Side-chain recognition of mycobacterial YbaB by an antibody Fv

The nucleoid-associated protein YbaB from Mycobacterium poses a problem of mixed chemistry. At the site considered here, strands bordered by loops and helices place small nonpolar residues among acidic and basic ones. A binder must cover this surface while compensating for the water it strips from charged groups. All structures and binding effects described here are computed, and none is measured.

Target sequence: MRPEVEQLLQQWNSVLSLLDEQVERMRTEAFAVSDQTGTVEITVNGQLRLVDLRIDPGILGLGAQEVSERINEALSEAMVFANENVDAEVSELESRVVEALAKLRDSPPAQ

Starting Fv: VH: QVQLQESGPGLVKPSQTLSLTCSFSGFSLATDPGFAGWIRQPSGKGLEWLAYIYWDDETYYNPSLKSRLTISKDTSKNQVSLKITSVTAADTAVYFCARGSFSYIDYWGQGTLVTVSS VL: DIQMTQSTSSLSASVGDRVTITCRASQRISSIVAWYQQKPGKAVKLLIYYARKLESGVPSRFSGSGSGTDYTLTISSLQQEDFATYFCQQHSDGTFTFGQGTKLEIK

Predicted structure:
């Protein structure tokens, strides 16, 4: 394989690594928050999937509607928190990809 | 207004059992959600959690100390107690009782100094 | 196990300064991080929980941020009563881990 082709493949693979890292980060990171009373805790990942729900057993006697309202409050806050962080991560990723692609375009061909 | 008050022996001899009690006001161990527990701070050092107990009596112990610790709760007296067996000079610290929810501590006591000395 | 490191043990500042205290986890953690204030002779006080939520009754000059491994507590305009020791804390798998503390002193 010609050296200039091998260099371009290595630079392209570095861009693909950036994308793969972001996907794995979104799958594995977690964002937790509770409702205002501190009795329901929701954890979502960067893909906005519910990964954990904790309910203080002392509130189960308050009835399904009250428990549901606290779950929905905590879930809404967790979604906002996760989205804000993922948006920042994607913006940083976009900058890194643009920089890496600029290096790929600007690399002089090997002779 | 939530208040926590530690009560302890002040001085304990090595190899004995250290017993601590925390009394709560403004919060009911029988009816209010959350956990109660104990954290210590040796002089000039960091904080080390010891144990905590939930409303439903589920208990958690610091793994490095678990064999020496027993936490219990008396809801009729609104108290949480900690026992530490076989104490040494390394157990000299200010002991705080605390309450919290899930993953954080929202109220701490003022602390009680326990000295382990012959 | 997860360790929380506060690399600065002591920090000098003047009233009115913006102060940032940092805490680093030994691995990526969920944003279940709390910040506490300790003064001699006083009960320890919760400031921030879940990395950025302000505890009721805590002045709005306190704020928290961070995710993954790096977490910060910021005091936007330092007041006389803010000179204290500050601890970060994480919780995972039923265990609490505290940072070593950062003592904020009068310059």
């Amino acid at each position: 394989m010609r050296p200039e082709v091998e260099q371009l493949l290595q630079q392209w693979n570095s861009v693909l690594s950036l994308l793969d890292e972001q996907v794995e980060r979104m799958r594995t990171e977690a964002f937790a928050v509770s409702d205002q009373t501190g009795t329901v805790e929701i954890t979502v990942n960067g893909q906005l999937r519910l990964v954990d729900l904790r309910i203080d057993p002392g509130i189960l006697g308050l009835g399904a509607q009250e428990v549901s309202e606290r779950i929905n409050e905590a879930l809404s806050e967790a979604m906002v928190f996760a989205n804000e962080n993922v948006d920042a991560e994607v913006s940083e990723l976009e900058s890194r990809v643009v920089e890496a692609l600029a290096k790929l375009r600007d690399s002089p061909p090997a002779q | 207004q939530v208040q926590l008050q530690e009560s302890g022996p002040g001085l304990v001899k090595p190899s004995q059992t250290l017993s601590l009690t925390c009394s709560f006001s403004g919060f009911s161990l029988a009816t209010d959600p959350g956990f109660a527990g104990w954290i210590r701070q040796p002089s000039g050092k960091g904080l080390e959690w010891l144990a905590y107990i939930y409303w439903d009596d589920e208990t958690y112990y610091n793994p490095s100390l678990k064999s020496r610790l027993t936490i219990s709760k008396d809801t009729s007296k609104n108290q949480v107690s900690l026992k530490i067996t076989s104490v040494t000079a390394a157990d000299t610290a200010v002991y705080f009782c605390a309450r919290g929810s899930f993953s954080y501590i929202d109220y701490w006591g003022q602390g009680t100094l326990v000295t382990v000395s012959s | 196990d997860i360790q929380m490191t506060q690399s600065t043990s002591s920090l000098s500042a003047s009233v009115g300064d913006r102060v940032t205290i940092t805490c680093r986890a030994s691995q990526r953690i969920s944003s279940i991080v709390a910040w506490y204030q300790q003064k001699p002779g006083k009960a320890v006080k919760l400031l921030i929980y879940y990395a950025r939520k302000l505890e009721s009754g805590v002045p709005s000059r306190f704020s928290g941020s961070g995710s993954g491994t790096d977490y910060t507590l910021t005091i936007s305009s330092l007041q006389q009563e803010d000179f204290a020791t500050y601890f970060c804390q994480q919780h995972s798998d039923g265990t609490f881990t505290f940072g070593q503390g950062t003592k904020l002193e009068i310059k």

Numbering is sequential along each chain and follows no antibody convention. Binder residues are labelled heavy or light, and all others belong to the target. Each candidate is made from the current lead, initially the starting Fv, and compared with it.

1. Light Y50F removes the hydroxyl from a CDR-L2 tyrosine that lies against target A32, V33, S34 and E41 and hydrogen-bonds to E41. Predicted binding is much weaker, and the candidate is set aside. The complex cannot be modelled reliably, but since only the hydroxyl differs, its bond to the carboxylate is probably a key attachment.

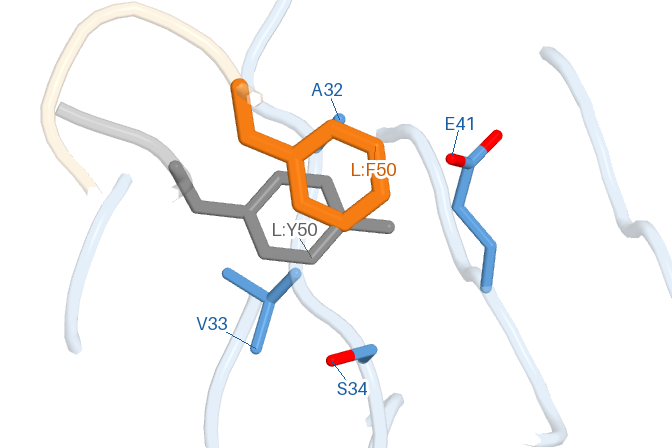
Light Y50F with target A32, V33, S34 and E41, showing the old side chain in gray, the new one in orange and target residues in blue. Only one of the repeated predictions is pictured each time, with dashes for its possible hydrogen bonds; the text goes by what most predictions agree on, which may be fewer bonds.

2. Heavy P33K + light H91W replaces a proline resting on target T39 and D56 and a histidine that grazes R54. Predicted affinity falls, so the starting Fv remains the lead. No dependable binding geometry emerges. Either larger side chain might fit badly, and their effects cannot be separated.

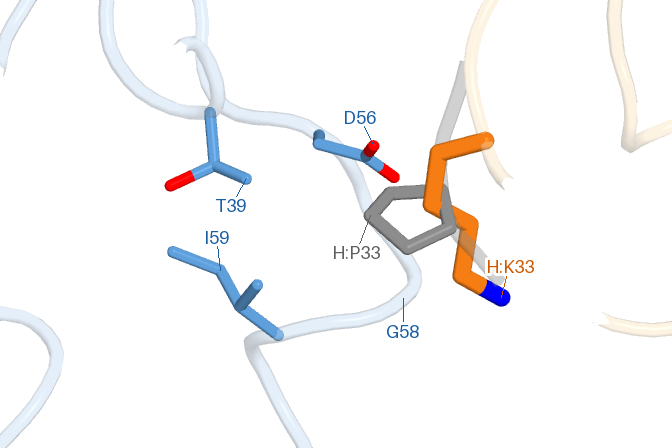
Heavy P33K with target T39, D56, G58 and I59.

3. Heavy W55I puts a branched aliphatic residue in place of a CDR-H2 tryptophan that covers target P57 and G58. Predicted binding is greatly improved, and this candidate becomes the current lead. The isoleucine retains contact with P57, while heavy Y54 settles against target D56 and P57 and heavy F102 reaches G38. The indole is probably too bulky for the loop to sit well here.

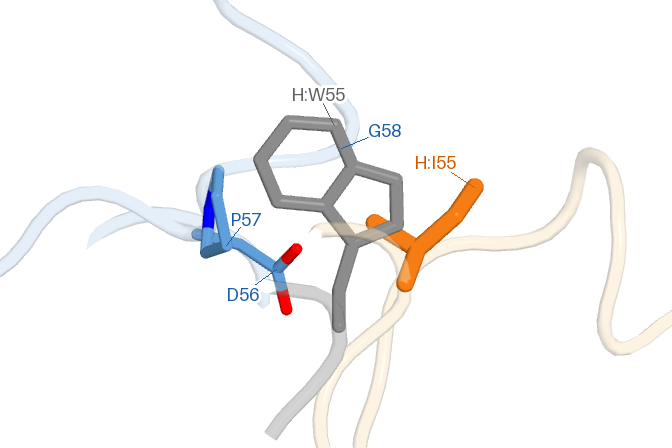
Heavy W55I with target D56, P57 and G58.

4. Light H91E + light G94Y changes two CDR-L3 residues: the histidine at the margin of target R54 and a glycine with no persistent contact. The pair is computed to be favorable and is carried forward. The glutamate forms a salt bridge with R54, and the tyrosine lies against the same arginine. Elsewhere, heavy I55 gains contact with G58 and heavy F102 loses G38. A countercharge and an aromatic face both suit arginine, although neither substitution can be credited alone.

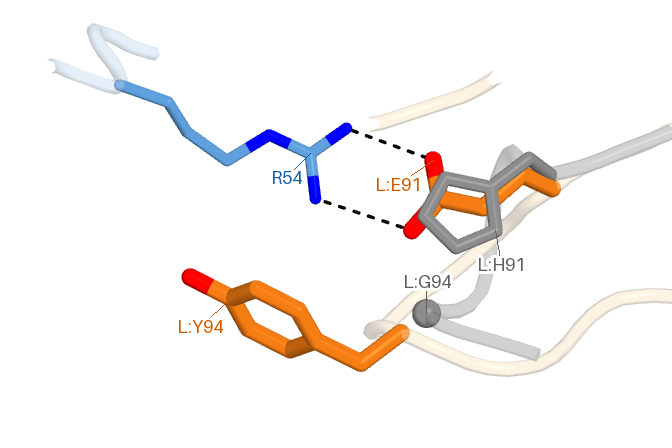
Light H91E + light G94Y with target R54.

5. Light R52S shortens a CDR-L2 arginine that leans on target F81 and forms a salt bridge with E84. Predicted binding is essentially unchanged, and the lead keeps its arginine. The serine hardly reaches F81, while light S31 gains a hydrogen bond to the backbone of A32. Either the arginine's contacts with this helix are worth little, or the new bond offsets their loss.

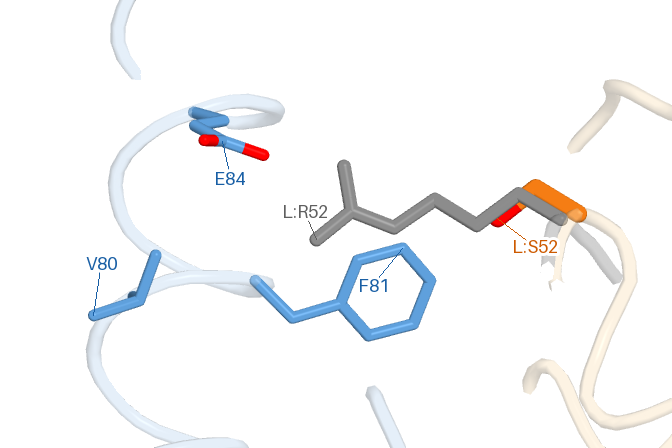
Light R52S with target V80, F81 and E84.

6. Heavy G34K + light E91Y alters a CDR-H1 glycine whose backbone hydrogen-bonds to target D56, together with the glutamate paired with R54. This candidate is a poorer predicted binder and is dropped. The lysine only brushes T37 and D56, without the backbone bond. The new tyrosine touches R54 and hydrogen-bonds to it, and heavy Y54 also bonds to R54, but light Y94 loses its contact there. These neutral partners may not repay the lost salt bridge, or the glycine may be the greater loss.

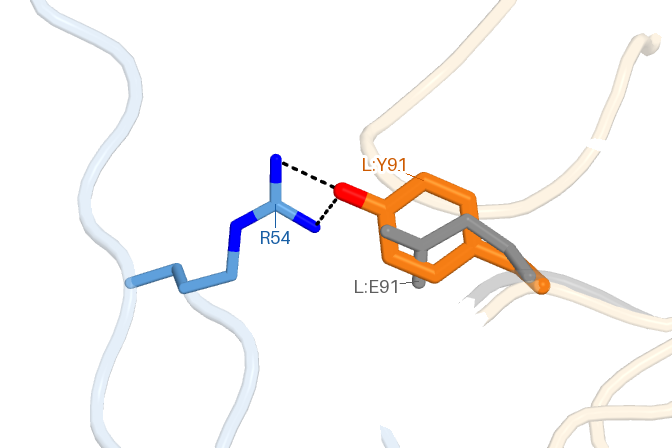
Light E91Y with target R54.

7. Light R28E + light Y50S reverses the charge of a CDR-L1 arginine that pairs with target E29 near R25, and shrinks the tyrosine spanning A32, V33, S34 and E41. Predicted affinity falls sharply, and the lead stands. The glutamate now faces the like charge of E29, the serine scarcely meets A32 and S34, and light K53 loses contact with V33. Given candidate 1, removing the tyrosine could explain the result, with repulsion a possible further cost.

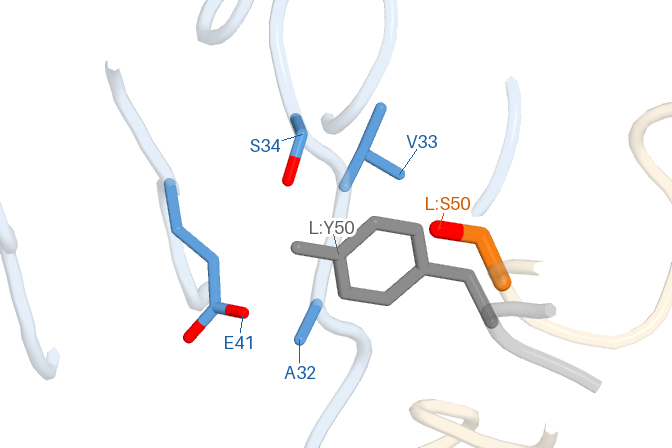
Light Y50S with target A32, V33, S34 and E41.

8. Light I32F + light Y50L exchanges a CDR-L1 isoleucine touching target A32 for phenylalanine, and the tyrosine bonded to E41 for leucine. The combination is computed to be strongly unfavorable and is not kept. The phenylalanine contacts A32 and E41, but the leucine holds only V33. Heavy F102 also loses V40, light S31 loses F81, and light R52 loses its bridge to E84. A plausible reading is that nonpolar groups beside E41 cannot replace its hydrogen-bond partner.

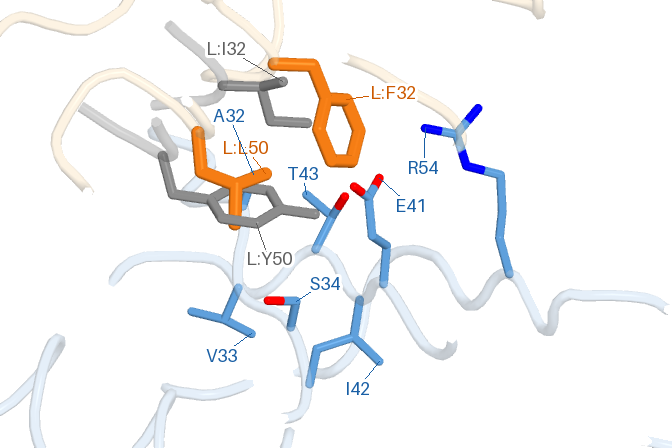
Light I32F + light Y50L with target A32, V33, S34, E41, I42, T43 and R54.

9. Heavy D56N + light I29T neutralizes an aspartate lying against target P57 and changes an isoleucine that has no stable target contact. Predicted affinity stays about level, and neither substitution is retained. The asparagine meets P57 as before, and the threonine just grazes A30. Proline has no charge to complement, which may explain the indifference to acid or amide.

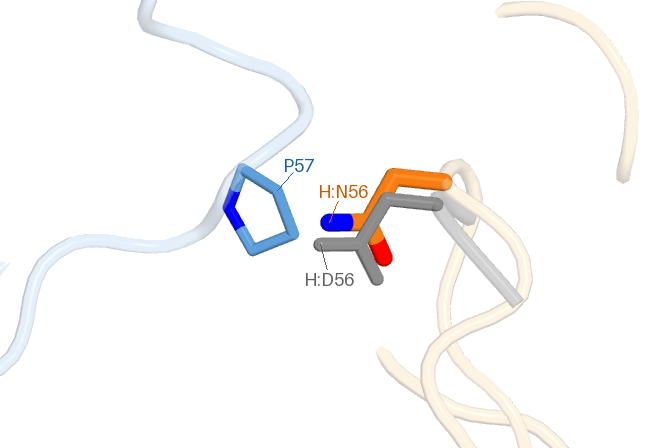
Heavy D56N with target P57.

10. Light S31Y enlarges a serine that touches target F81 and shares a backbone-to-backbone hydrogen bond with A30. Predicted binding is neither appreciably stronger nor weaker, so the serine stays. The tyrosine lies against F31 and F81, but the backbone bond and the bridge from light R52 to E84 disappear. The added aromatic contact seems to be traded against polar ones.

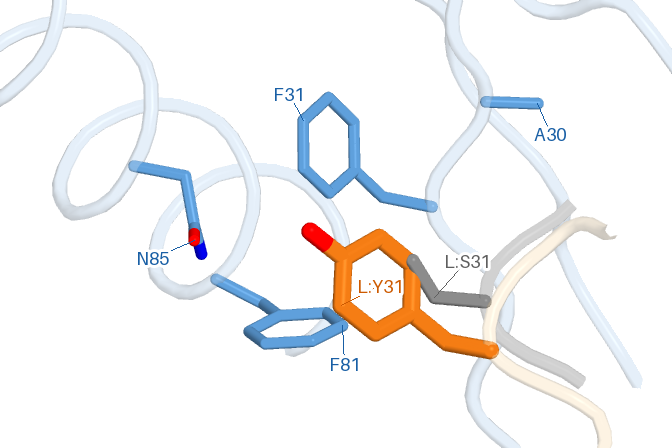
Light S31Y with target A30, F31, F81 and N85.

11. Heavy I55H + light S92H places histidines at the position covering target P57 and G58 and at a CDR-L3 position without lasting contact. The computed effect is about neutral, leaving the lead as it is. Heavy H55 touches only G58, light H92 finds no partner, and heavy Y54 withdraws from target D56 and P57. This tolerance suggests that candidate 3 owes more to removing the tryptophan than to the contacts gained by heavy Y54.

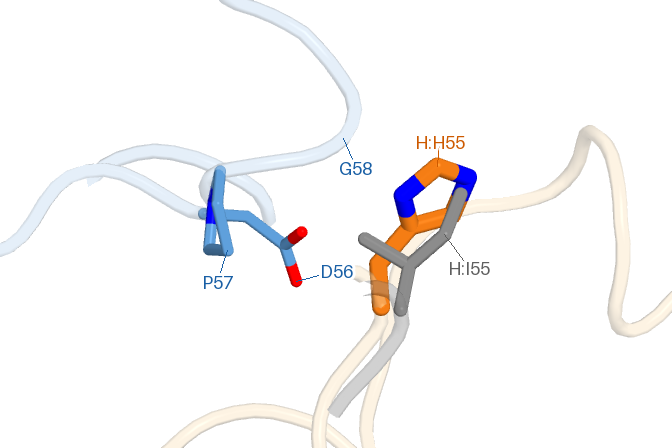
Heavy I55H with target D56, P57 and G58.

12. Light I32R introduces a long, charged side chain where isoleucine touches only target A32. Predicted affinity rises, making this candidate the current lead. The arginine lies along A32 and E41, forms salt bridges with E41 and D52, and hydrogen-bonds to T43. Heavy F102 regains G38 and light K53 bonds to the backbone of S34, while heavy S103 gives up its bond to E41. Pairing with neighboring carboxylates apparently outweighs both that loss and the nearby positive charge of R54.

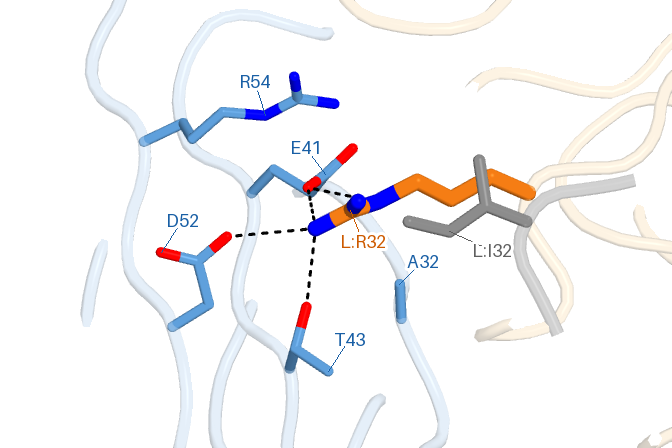
Light I32R with target A32, E41, T43, D52 and R54.

13. Heavy T59K adds a positive charge at a CDR-H2 position that makes no regular contact with the target. Predicted binding is effectively unchanged, and the threonine is kept. The lysine also stays clear of the target, suggesting that added charge does little without a partner in reach.

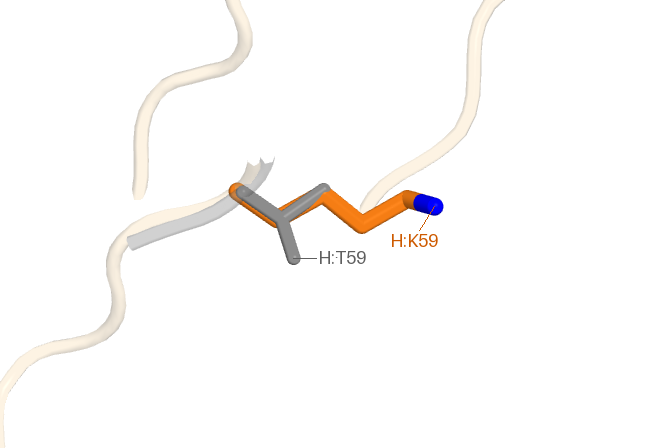
Heavy T59K, with no target residue close enough to be drawn.

14. Heavy I105F places an aromatic ring at a CDR-H3 position whose isoleucine does not engage the target. The candidate is about as good a predicted binder as the lead and does not replace it. The phenylalanine likewise makes no lasting contact, so its extra surface presumably goes unused.

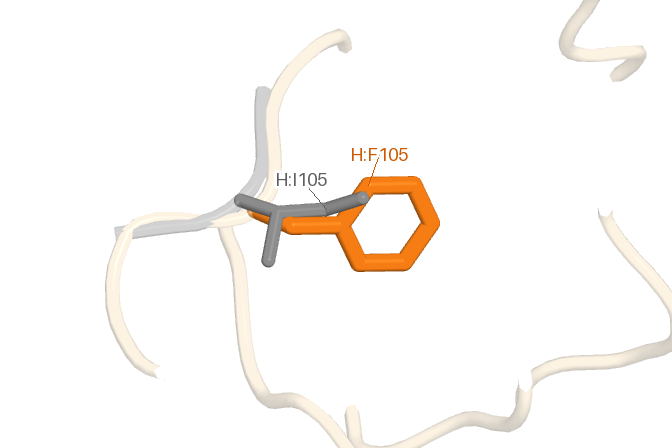
Heavy I105F, with no target residue near enough to show.

15. Heavy D56Y + light S30T changes the aspartate beside target P57 and a serine that touches A30 and shares a backbone hydrogen bond with A32. Predicted affinity hardly moves, and the lead is retained. The tyrosine still rests on P57, and the threonine contacts A30 and A32 without the backbone bond. Light S31 gains a bond to the backbone of A32, while light K53 loses its bond to S34. These small exchanges appear to cancel.

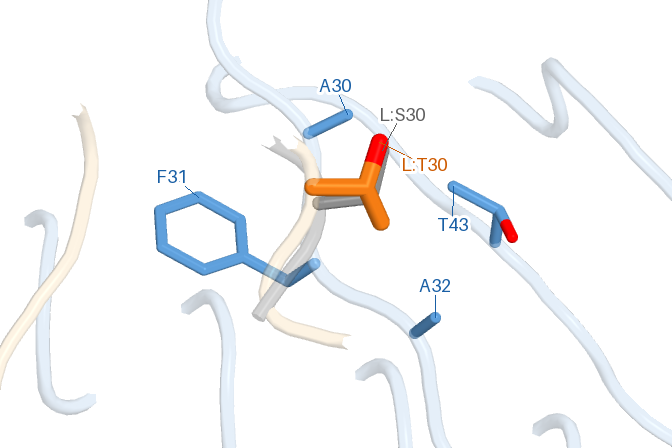
Light S30T with target A30, F31, A32 and T43.

16. Heavy I55T + light R52F replaces the isoleucine over target P57 and G58 and the arginine that engages F81 and E84. Predicted binding is about the same, and neither substitution is adopted. The threonine hydrogen-bonds to target D56, and the phenylalanine keeps the F81 contact. Light S31 bonds to the backbone of A32 as light S30 ceases to. Together with candidates 5 and 11, this suggests that both positions accept varied chemistry.

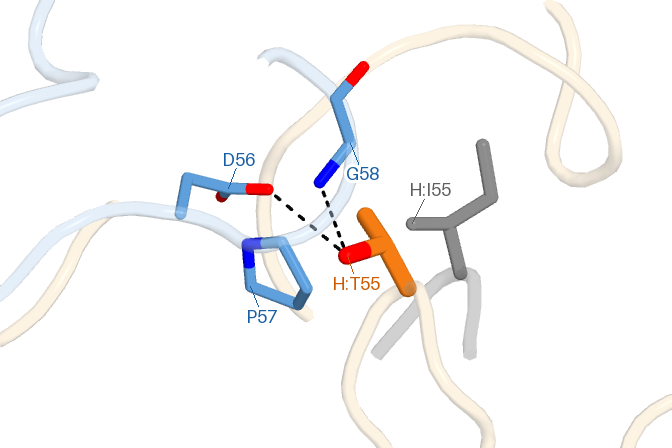
Heavy I55T with target D56, P57 and G58.

The best design overall is candidate 12, which carries heavy W55I + light I32R + light H91E + light G94Y. Its predicted binding is much stronger than that of the starting Fv, and its interface is modelled with confidence.

Final Fv: VH: QVQLQESGPGLVKPSQTLSLTCSFSGFSLATDPGFAGWIRQPSGKGLEWLAYIYIDDETYYNPSLKSRLTISKDTSKNQVSLKITSVTAADTAVYFCARGSFSYIDYWGQGTLVTVSS VL: DIQMTQSTSSLSASVGDRVTITCRASQRISSRVAWYQQKPGKAVKLLIYYARKLESGVPSRFSGSGSGTDYTLTISSLQQEDFATYFCQQESDYTFTFGQGTKLEIK

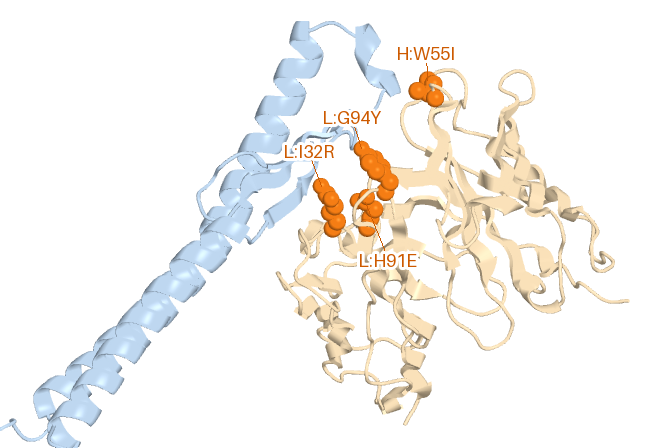
The whole final complex, with the target in pale blue, the binder in pale orange and side chains that differ from the start as orange spheres.

The predictions favor a binder that supplies specific partners for the charged strand residues E41, D52 and R54 of the target. Tyrosine at light 50 is the clearest requirement, with its ring against A32, V33 and S34 and its hydroxyl bonded to E41. Arginine at light 32 serves E41, D52 and T43, while glutamate at light 91 and tyrosine at light 94 are favored as a pair around R54. Heavy 55, beside P57 and G58, is best given a side chain smaller than tryptophan. Heavy F102 makes broad contact across the strands and light K53 pairs with E77, although neither is tested by substitution.

The predictions argue most strongly against replacing light Y50, even with phenylalanine, and against tryptophan at heavy 55. They also disfavor lysine at heavy 33 or 34 combined with a large aromatic residue at light 91, without showing which change is responsible. The substitutions tried at light 29, 30, 31, 52 and 92 and at heavy 56, 59 and 105 make little difference to predicted binding, so extra bulk or charge at these positions is not expected to help by itself.